Engineer: The surface this antibody Fv covers is a patch of largely hydrophobic loops and flanking helices on a U-box domain-containing protein from Bdelloidea.

The target sequence is: MSSVDIQQYLICPLTLQLFNDPVTAEDGHTYERKAITEWITQHDTSPVTKKFLSINRLTPNCAIKDAVETFERQQAQRNIQSDVSIADANANG

The starting Fv is: VH: QVQLQQSGPRLVRPSQTLSLTCAISGDSITNFLDLWSWIRQSPSRGLEWLGRTNYLSSWYNDYAVSVKSRITVNPDTSRNQFTLQLNSVTPEDTALYYCAREKKVSLSTPSLLFDYWGQGTLVTVSS VL: QSALTQPASVSGSPGQSITISCTGTSSDVGSYDSVNWYQQHPDKAPKVLLYEVSKRPSGVSSRFSGSKSGNTASLTISGLQAEDQADYHCSSVSFYARPVFGGGTKLTVL

How do they meet?

Analyst: Every structure and outcome here is a prediction, with no binding measurements behind it. Numbering is sequential along each chain, and binder residues carry VH or VL. VH F32, VH L56 and VH L107 surround target I11. VH Y60 lies against target P13 and V48, while CDR-L3 reaches the target helix bearing A35 and E38.

Engineer: What does the first step do, with VH L107K and VH P110Q in CDR-H3?

Analyst: The variant is less likely to bind, by the model, so the start remains the current lead. VH L107 nestles against target I11, L18 and F71, with a backbone hydrogen bond to L18, and VH P110 rests on target Q17. The variant cannot be placed reliably. A charge in that greasy patch is a plausible cause, though the edits are not separated.

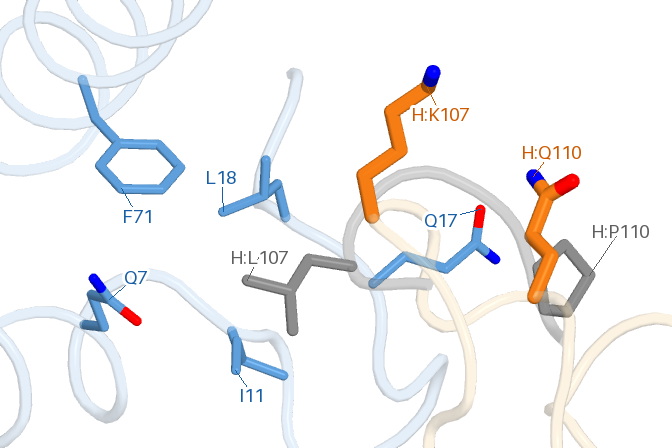
VH L107K and VH P110Q laid onto the earlier pose near target I11, Q17, L18 and F71, with old side chains gray, new ones orange and target residues blue. The close-ups each come from a single predicted structure, whose polar contacts are dashed; the text follows the consensus of the predictions, so the two can differ.

Engineer: And VH S58Y in CDR-H2 with VL F95H in CDR-L3?

Analyst: The modelled interaction gets stronger, and both edits enter the current lead. Serine only grazes target H29, whereas tyrosine lies against it. At VL 95, phenylalanine's contacts with target T15, K34 and A35 give way to a hydrogen bond from histidine to E38. Either the added ring contact or the polar partner for that acid could be responsible.

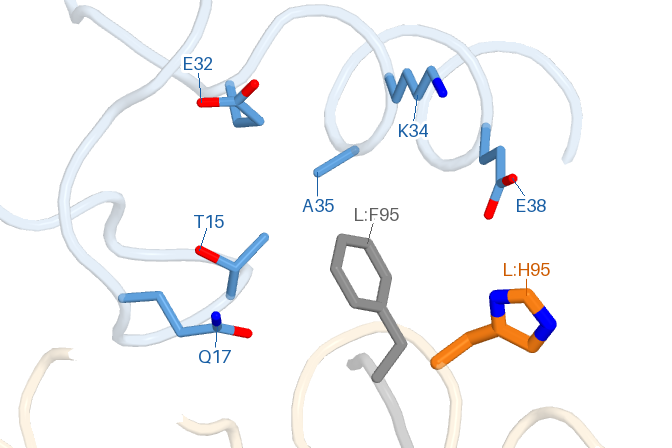
VL F95H beside target T15, K34, A35 and E38.

Engineer: What about VH L56T in CDR-H2, together with VL H95F?

Analyst: That pair is predicted to destabilize the complex and is dropped. Leucine reaches target Q8, I11 and P13, but the shorter, more polar threonine holds no lasting contact. Phenylalanine trades the bond to target E38 for contact with T15 and K34, and the binder shifts. Both losses may matter.

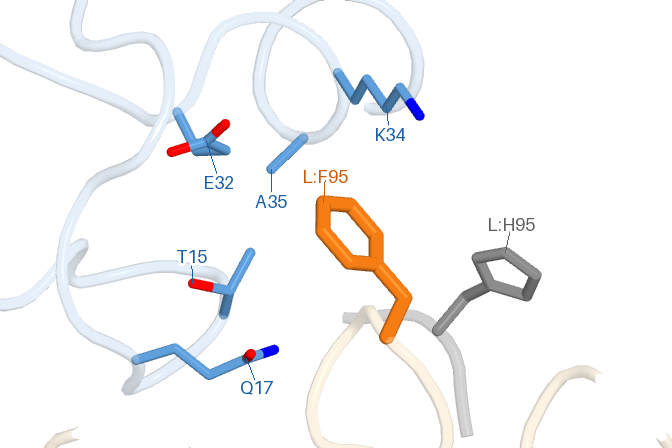
VL H95F near target T15 and K34, with the old binder laid onto the new pose.

Engineer: How does VL Y96R, in CDR-L3, fare alone?

Analyst: It weakens the modelled interaction, so tyrosine stays. The tyrosine lies across target A35, E38 and W39 and hydrogen-bonds to the W39 backbone. Arginine keeps only the packing against W39, with no salt bridge to E38. This site appears to suit a broad ring better than a flexible charge.

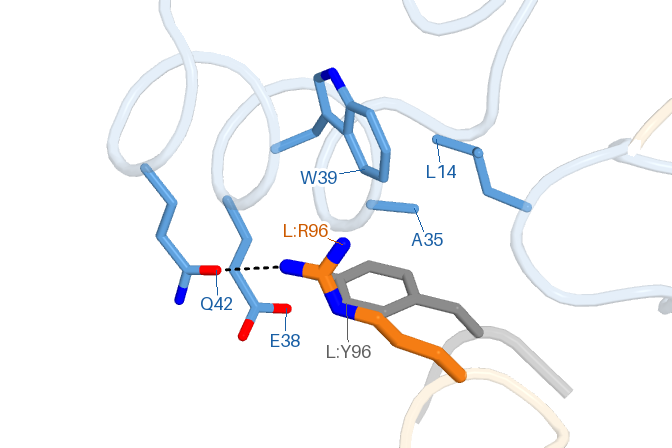
VL Y96R beside target A35, E38 and W39.

Engineer: What happens in CDR-H1 with VH F32L?

Analyst: Predicted binding is about the same, and the current lead stands. Phenylalanine covers target V4, Q7, Q8 and I11, while leucine, in a shifted pose, meets only Q8. The contacts don't explain why that loss is tolerated.

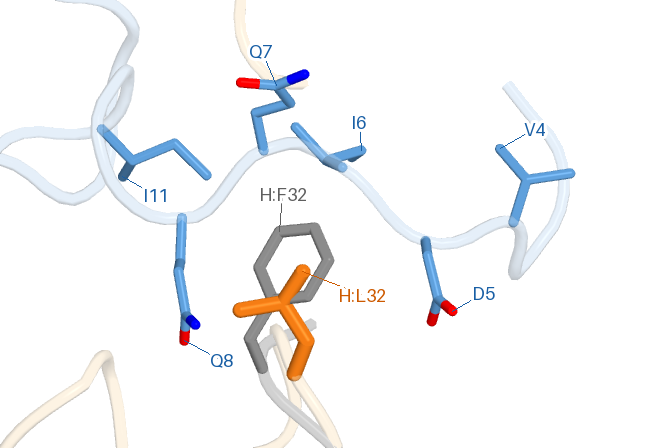
VH F32L near target V4, Q7, Q8 and I11.

Engineer: And VL A97H in CDR-L3?

Analyst: By the model, binding is about as likely as before, and alanine is retained. Contact moves from target L16 to T15 as the binder shifts. VH Y60 gains target P47, and VH K68 and VH K104 gain hydrogen bonds to the target backbone, but VH F32 loses target Q7 and VL Y96 loses target E38. These changes may cancel.

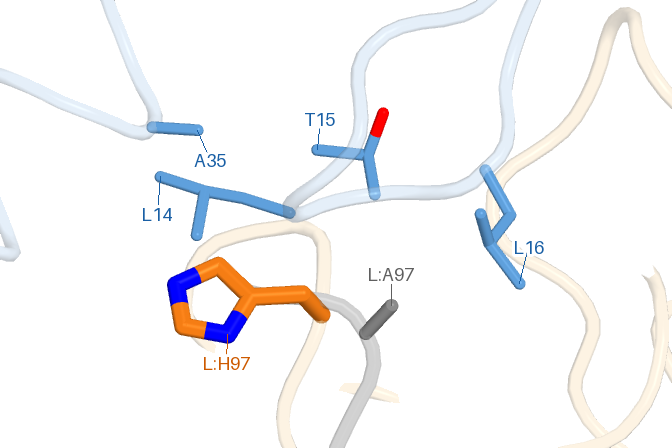
VL A97H beside target L14, T15 and L16.

Engineer: Suppose VH K103G in CDR-H3 accompanies VL Y96R?

Analyst: The modelled interaction gets weaker, and neither edit is kept. Glycine gives up lysine's faint touch on target I86, and the pose moves. Arginine now lies against target E38 but lacks tyrosine's hold on A35 and W39. Since VL Y96R is unfavorable alone, it could account for this result.

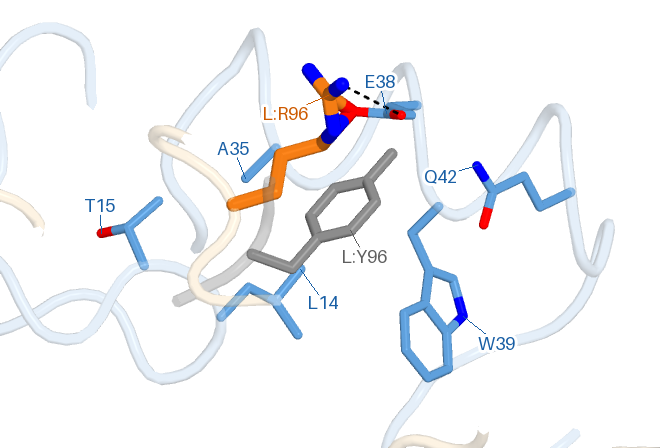
VL Y96R among target A35, E38, W39 and Q42.

Engineer: What of VH K103E with VL A97G?

Analyst: This design is less likely to bind, by the model, and is set aside. Glutamate hydrogen-bonds to target S85, while glycine loses alanine's contact with target L16 and just brushes L14. The shifted binder gains contacts with target W39 and Q42, though VH F32 loses target Q7. A lost methyl group or a looser loop might outweigh the gains, but the contacts don't settle it.

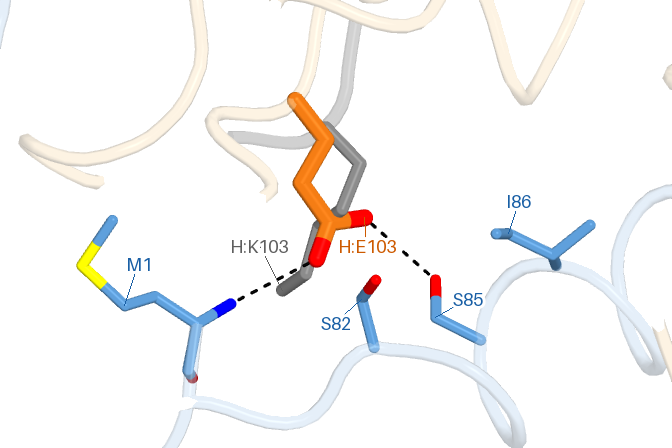
VH K103E near target S85 and I86.

Engineer: How about VH L107V in CDR-H3?

Analyst: The complex's predicted stability hardly changes, and leucine stays. Valine no longer reaches target F71, yet keeps I11, L18 and the backbone bond to L18. A smaller hydrophobic side chain seems sufficient here.

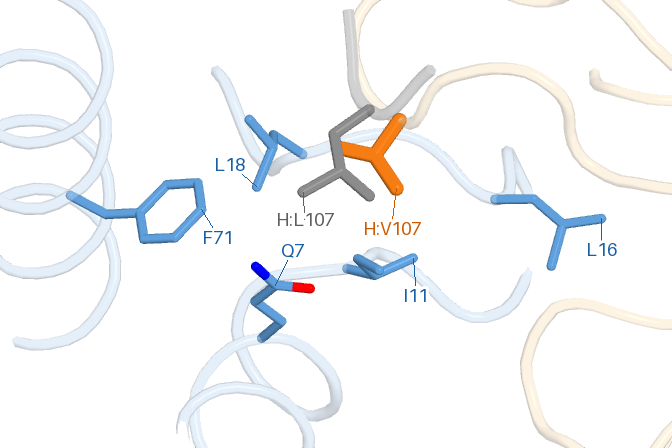
VH L107V beside target I11, L18 and F71.

Engineer: And in the same loop, VH V105N with VH L107D?

Analyst: Together they are predicted to destabilize the complex, so the current lead is unchanged. VH V105 rests on target I86, whereas asparagine only skims V84. Aspartate loses the hydrophobic patch and the backbone bond, leaving slight contact with target Q7 and Q17. VH D62 gains target W39. Charge at VH 107 again looks unsuitable, although again it comes with a second edit.

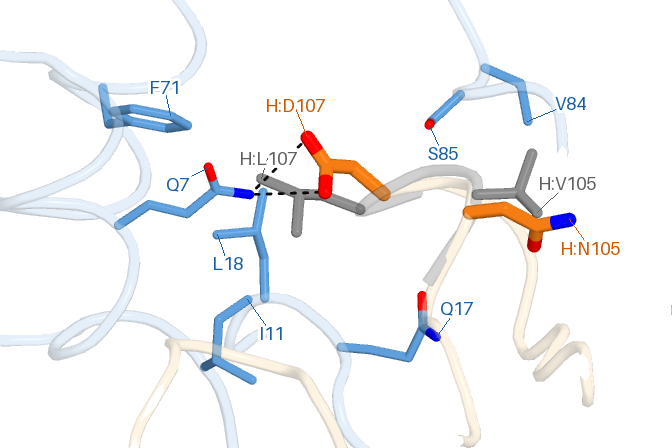
VH L107D and VH V105N near target Q7, I11, Q17, L18 and V84.

Engineer: What does VH K103L do by itself?

Analyst: It leaves the modelled interaction about level and is not adopted. Leucine settles against target V84 in place of lysine's glancing contact with I86, and VL P57 picks up target I86. Extra packing on this tail of the target seems to add little.

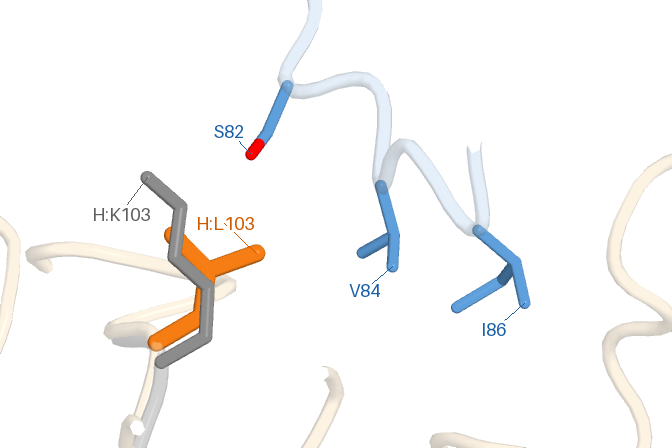
VH K103L near target S82, V84 and I86.

Engineer: Further along CDR-H3, what about VH L113Y?

Analyst: That edit is predicted to stabilize the complex and joins the current lead. Leucine touches target I86, but tyrosine has no persistent target contact. The binder shifts, with VL Y96 gaining target T15 and VH P110 losing its packing on target Q17. The benefit may be indirect, through how the loop sits, since the contacts give no clear reason.

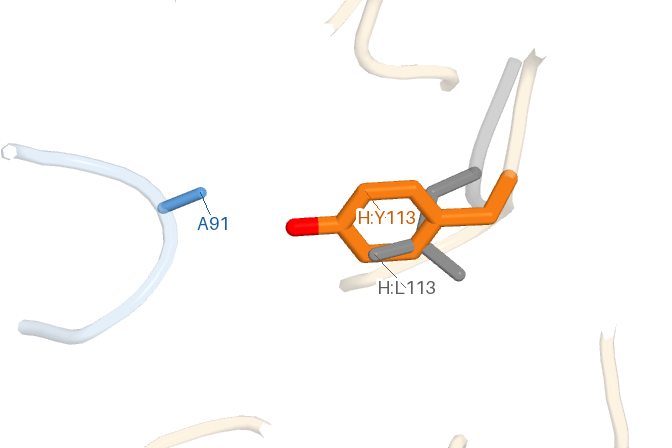
VH L113Y with target A91, the old binder laid onto the new pose.

Engineer: How does VH Y58R in CDR-H2 turn out?

Analyst: Binding becomes far less likely, by the model, so tyrosine remains. Its ring rests on target H29, while the arginine variant has no dependable pose. The starting design docks with serine here, which suggests that arginine's charge or length does harm beyond removing the ring.

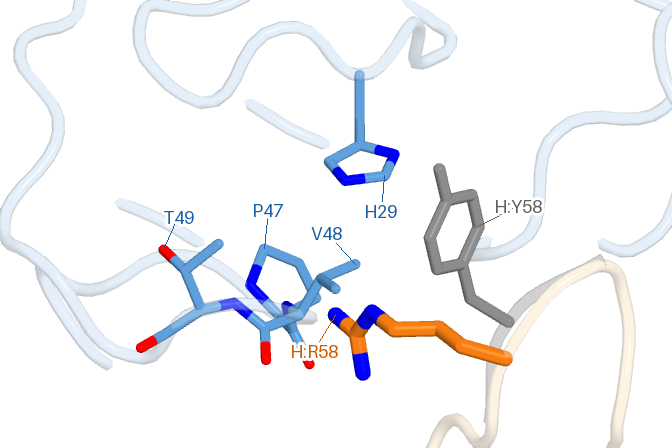
VH Y58R laid onto the earlier pose near target H29, P47 and V48.

Engineer: What about a step combining VH N54I in CDR-H2 and VL S94G in CDR-L3?

Analyst: The result is more likely to bind, by the model, and becomes the current lead. VH 54 only grazes target L16 before and after, and VL 94 has no stable target contact either way. Nearby, VH S57 gains target Y9, VH Y58 gains target V48, and VH Y60 hydrogen-bonds to target H29, while VL Y96 and VL A97 lose target T15. One or both edits may help seat these neighbors.

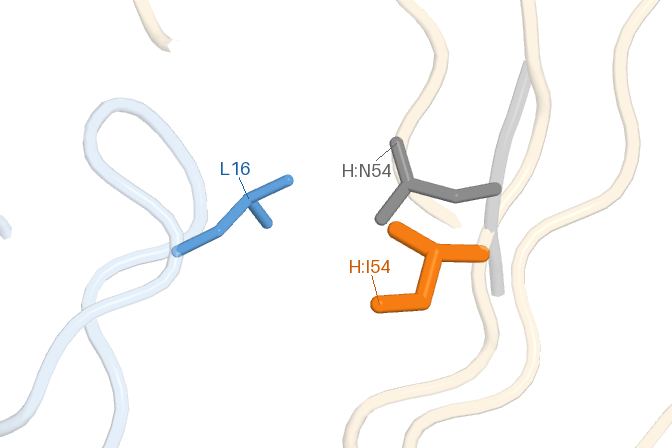
VH N54I beside target L16.

Engineer: And VH Y58G paired with VL H95F?

Analyst: The modelled interaction weakens, and both are discarded. Glycine has no side chain to cover target H29 and V48. Phenylalanine meets target T15, K34 and A35 but cannot make histidine's bond to E38, and VH S57 loses its backbone bond to target Q8. This agrees with the second step, still without separating the two positions.

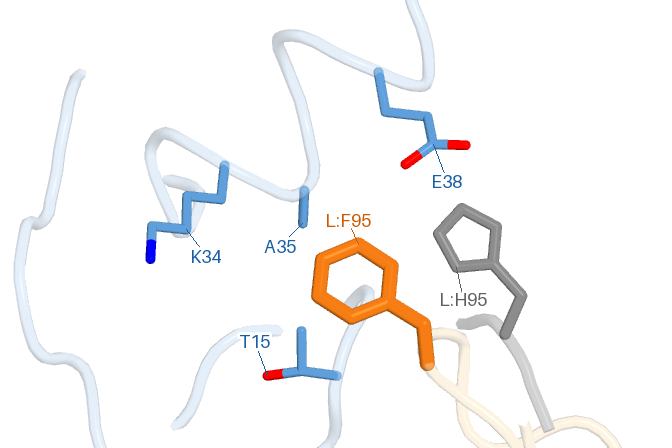
VL H95F near target T15, K34, A35 and E38.

Engineer: Within CDR-H2, what follows from VH L56I and VH S57M?

Analyst: A less stable complex is predicted, so the current lead holds. Isoleucine touches target Q8 instead of leucine's I11 and P13. Methionine keeps serine's backbone bond to target Q8 and contact with Y9, adding packing on Q8. VH K68 gains a hydrogen bond to target H43, but VH Y58 and VH Y60 lose packing on target V48 and H29, respectively. Isoleucine, like threonine, branches near the backbone, which may fit VH 56 poorly, though neither is seen alone.

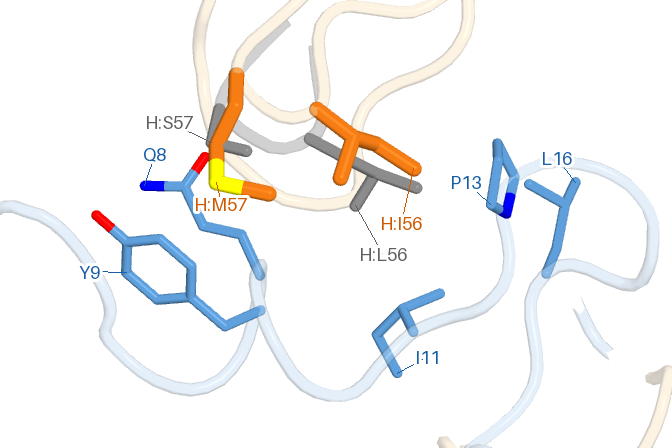
VH L56I and VH S57M beside target Q8, Y9, I11 and P13.

Engineer: What of VH Y55R in CDR-H2 with VL Y96W?

Analyst: There is little change in predicted binding, and neither is carried forward. Arginine loses tyrosine's contact with target Q8. Tryptophan spreads over target L14, A35, E38 and W39, without the bond to the W39 backbone. Elsewhere, packing is rearranged and hydrogen bonds to target Q8 and H29 disappear. The larger ring may offset those losses.

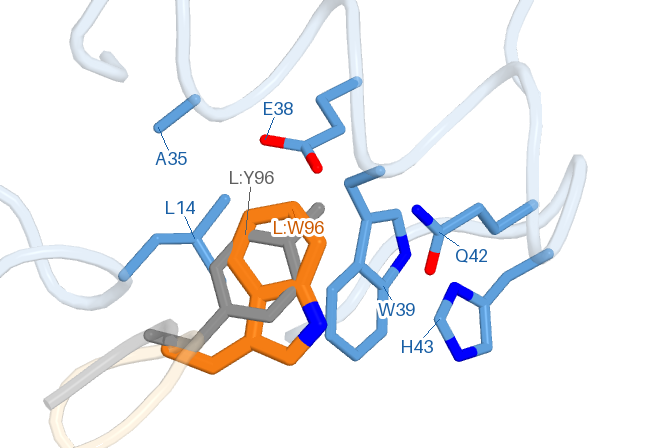
VL Y96W among target L14, A35, E38 and W39.

Engineer: And VH K104R with VH P110L in CDR-H3?

Analyst: The modelled interaction gets much weaker, and the pair is rejected. Lysine lies along target L16 and hydrogen-bonds to its backbone, whereas arginine bonds to the backbone of target P13 and L14. Leucine meets target Q8, where proline had skimmed Q17. The binder adopts a different pose, perhaps because the loop loses lysine's anchoring, proline's rigidity, or both.

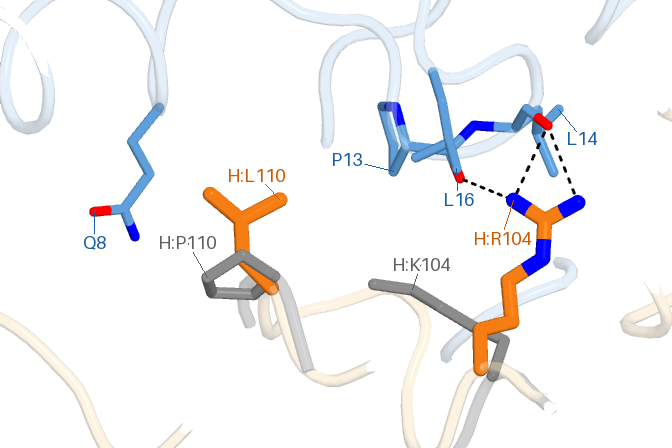
VH K104R and VH P110L near target Q8, P13, L14 and L16, with the old binder laid onto the new pose.

Engineer: Which design ranks highest overall?

Analyst: The one carrying VH N54I, VH S58Y, VH L113Y, VL S94G and VL F95H. By the model, it is far more likely to bind than the start, and its interface is predicted with confidence.

Its sequence is: VH: QVQLQQSGPRLVRPSQTLSLTCAISGDSITNFLDLWSWIRQSPSRGLEWLGRTIYLSYWYNDYAVSVKSRITVNPDTSRNQFTLQLNSVTPEDTALYYCAREKKVSLSTPSLYFDYWGQGTLVTVSS VL: QSALTQPASVSGSPGQSITISCTGTSSDVGSYDSVNWYQQHPDKAPKVLLYEVSKRPSGVSSRFSGSKSGNTASLTISGLQAEDQADYHCSSVGHYARPVFGGGTKLTVL

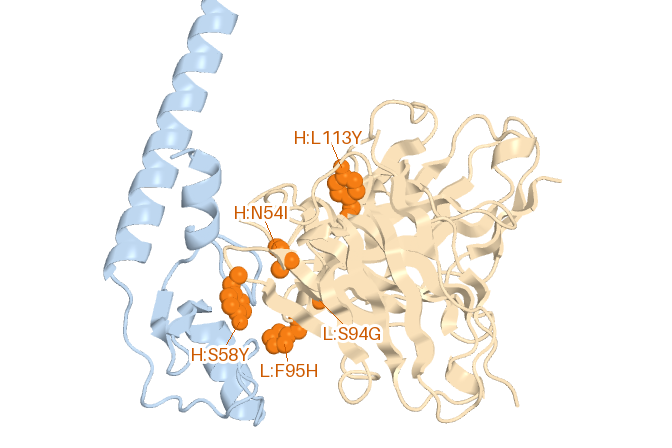
The whole final complex, with the target pale blue, the binder pale orange and side chains that differ from the start as orange spheres.

Engineer: So what does this target want from a binder?

Analyst: The predictions favor hydrophobic cover with a few well-placed hydrogen bonds. Leucine or valine suits VH 107, against target I11 and L18, and leucine suits VH 56, against target I11 and P13. Tyrosines at VH 58 and VH 60 cover target H29 and V48, while VH K104 and VL A97 hold target L16. On the helix bearing target E38 and W39, the favored pairing is a hydrogen-bonding histidine at VL 95 and an aromatic ring at VL 96. Positions with little target contact also count, as VH Y113 and the pair VH I54 and VL G94 suggest.

The predictions argue against arginine at VH 58 or VL 96. Less certainly, because the evidence comes from paired edits, they disfavor charge at VH 107, branching near the backbone at VH 56, glycine at VH 58 or VL 97, and combining VH K104R with VH P110L.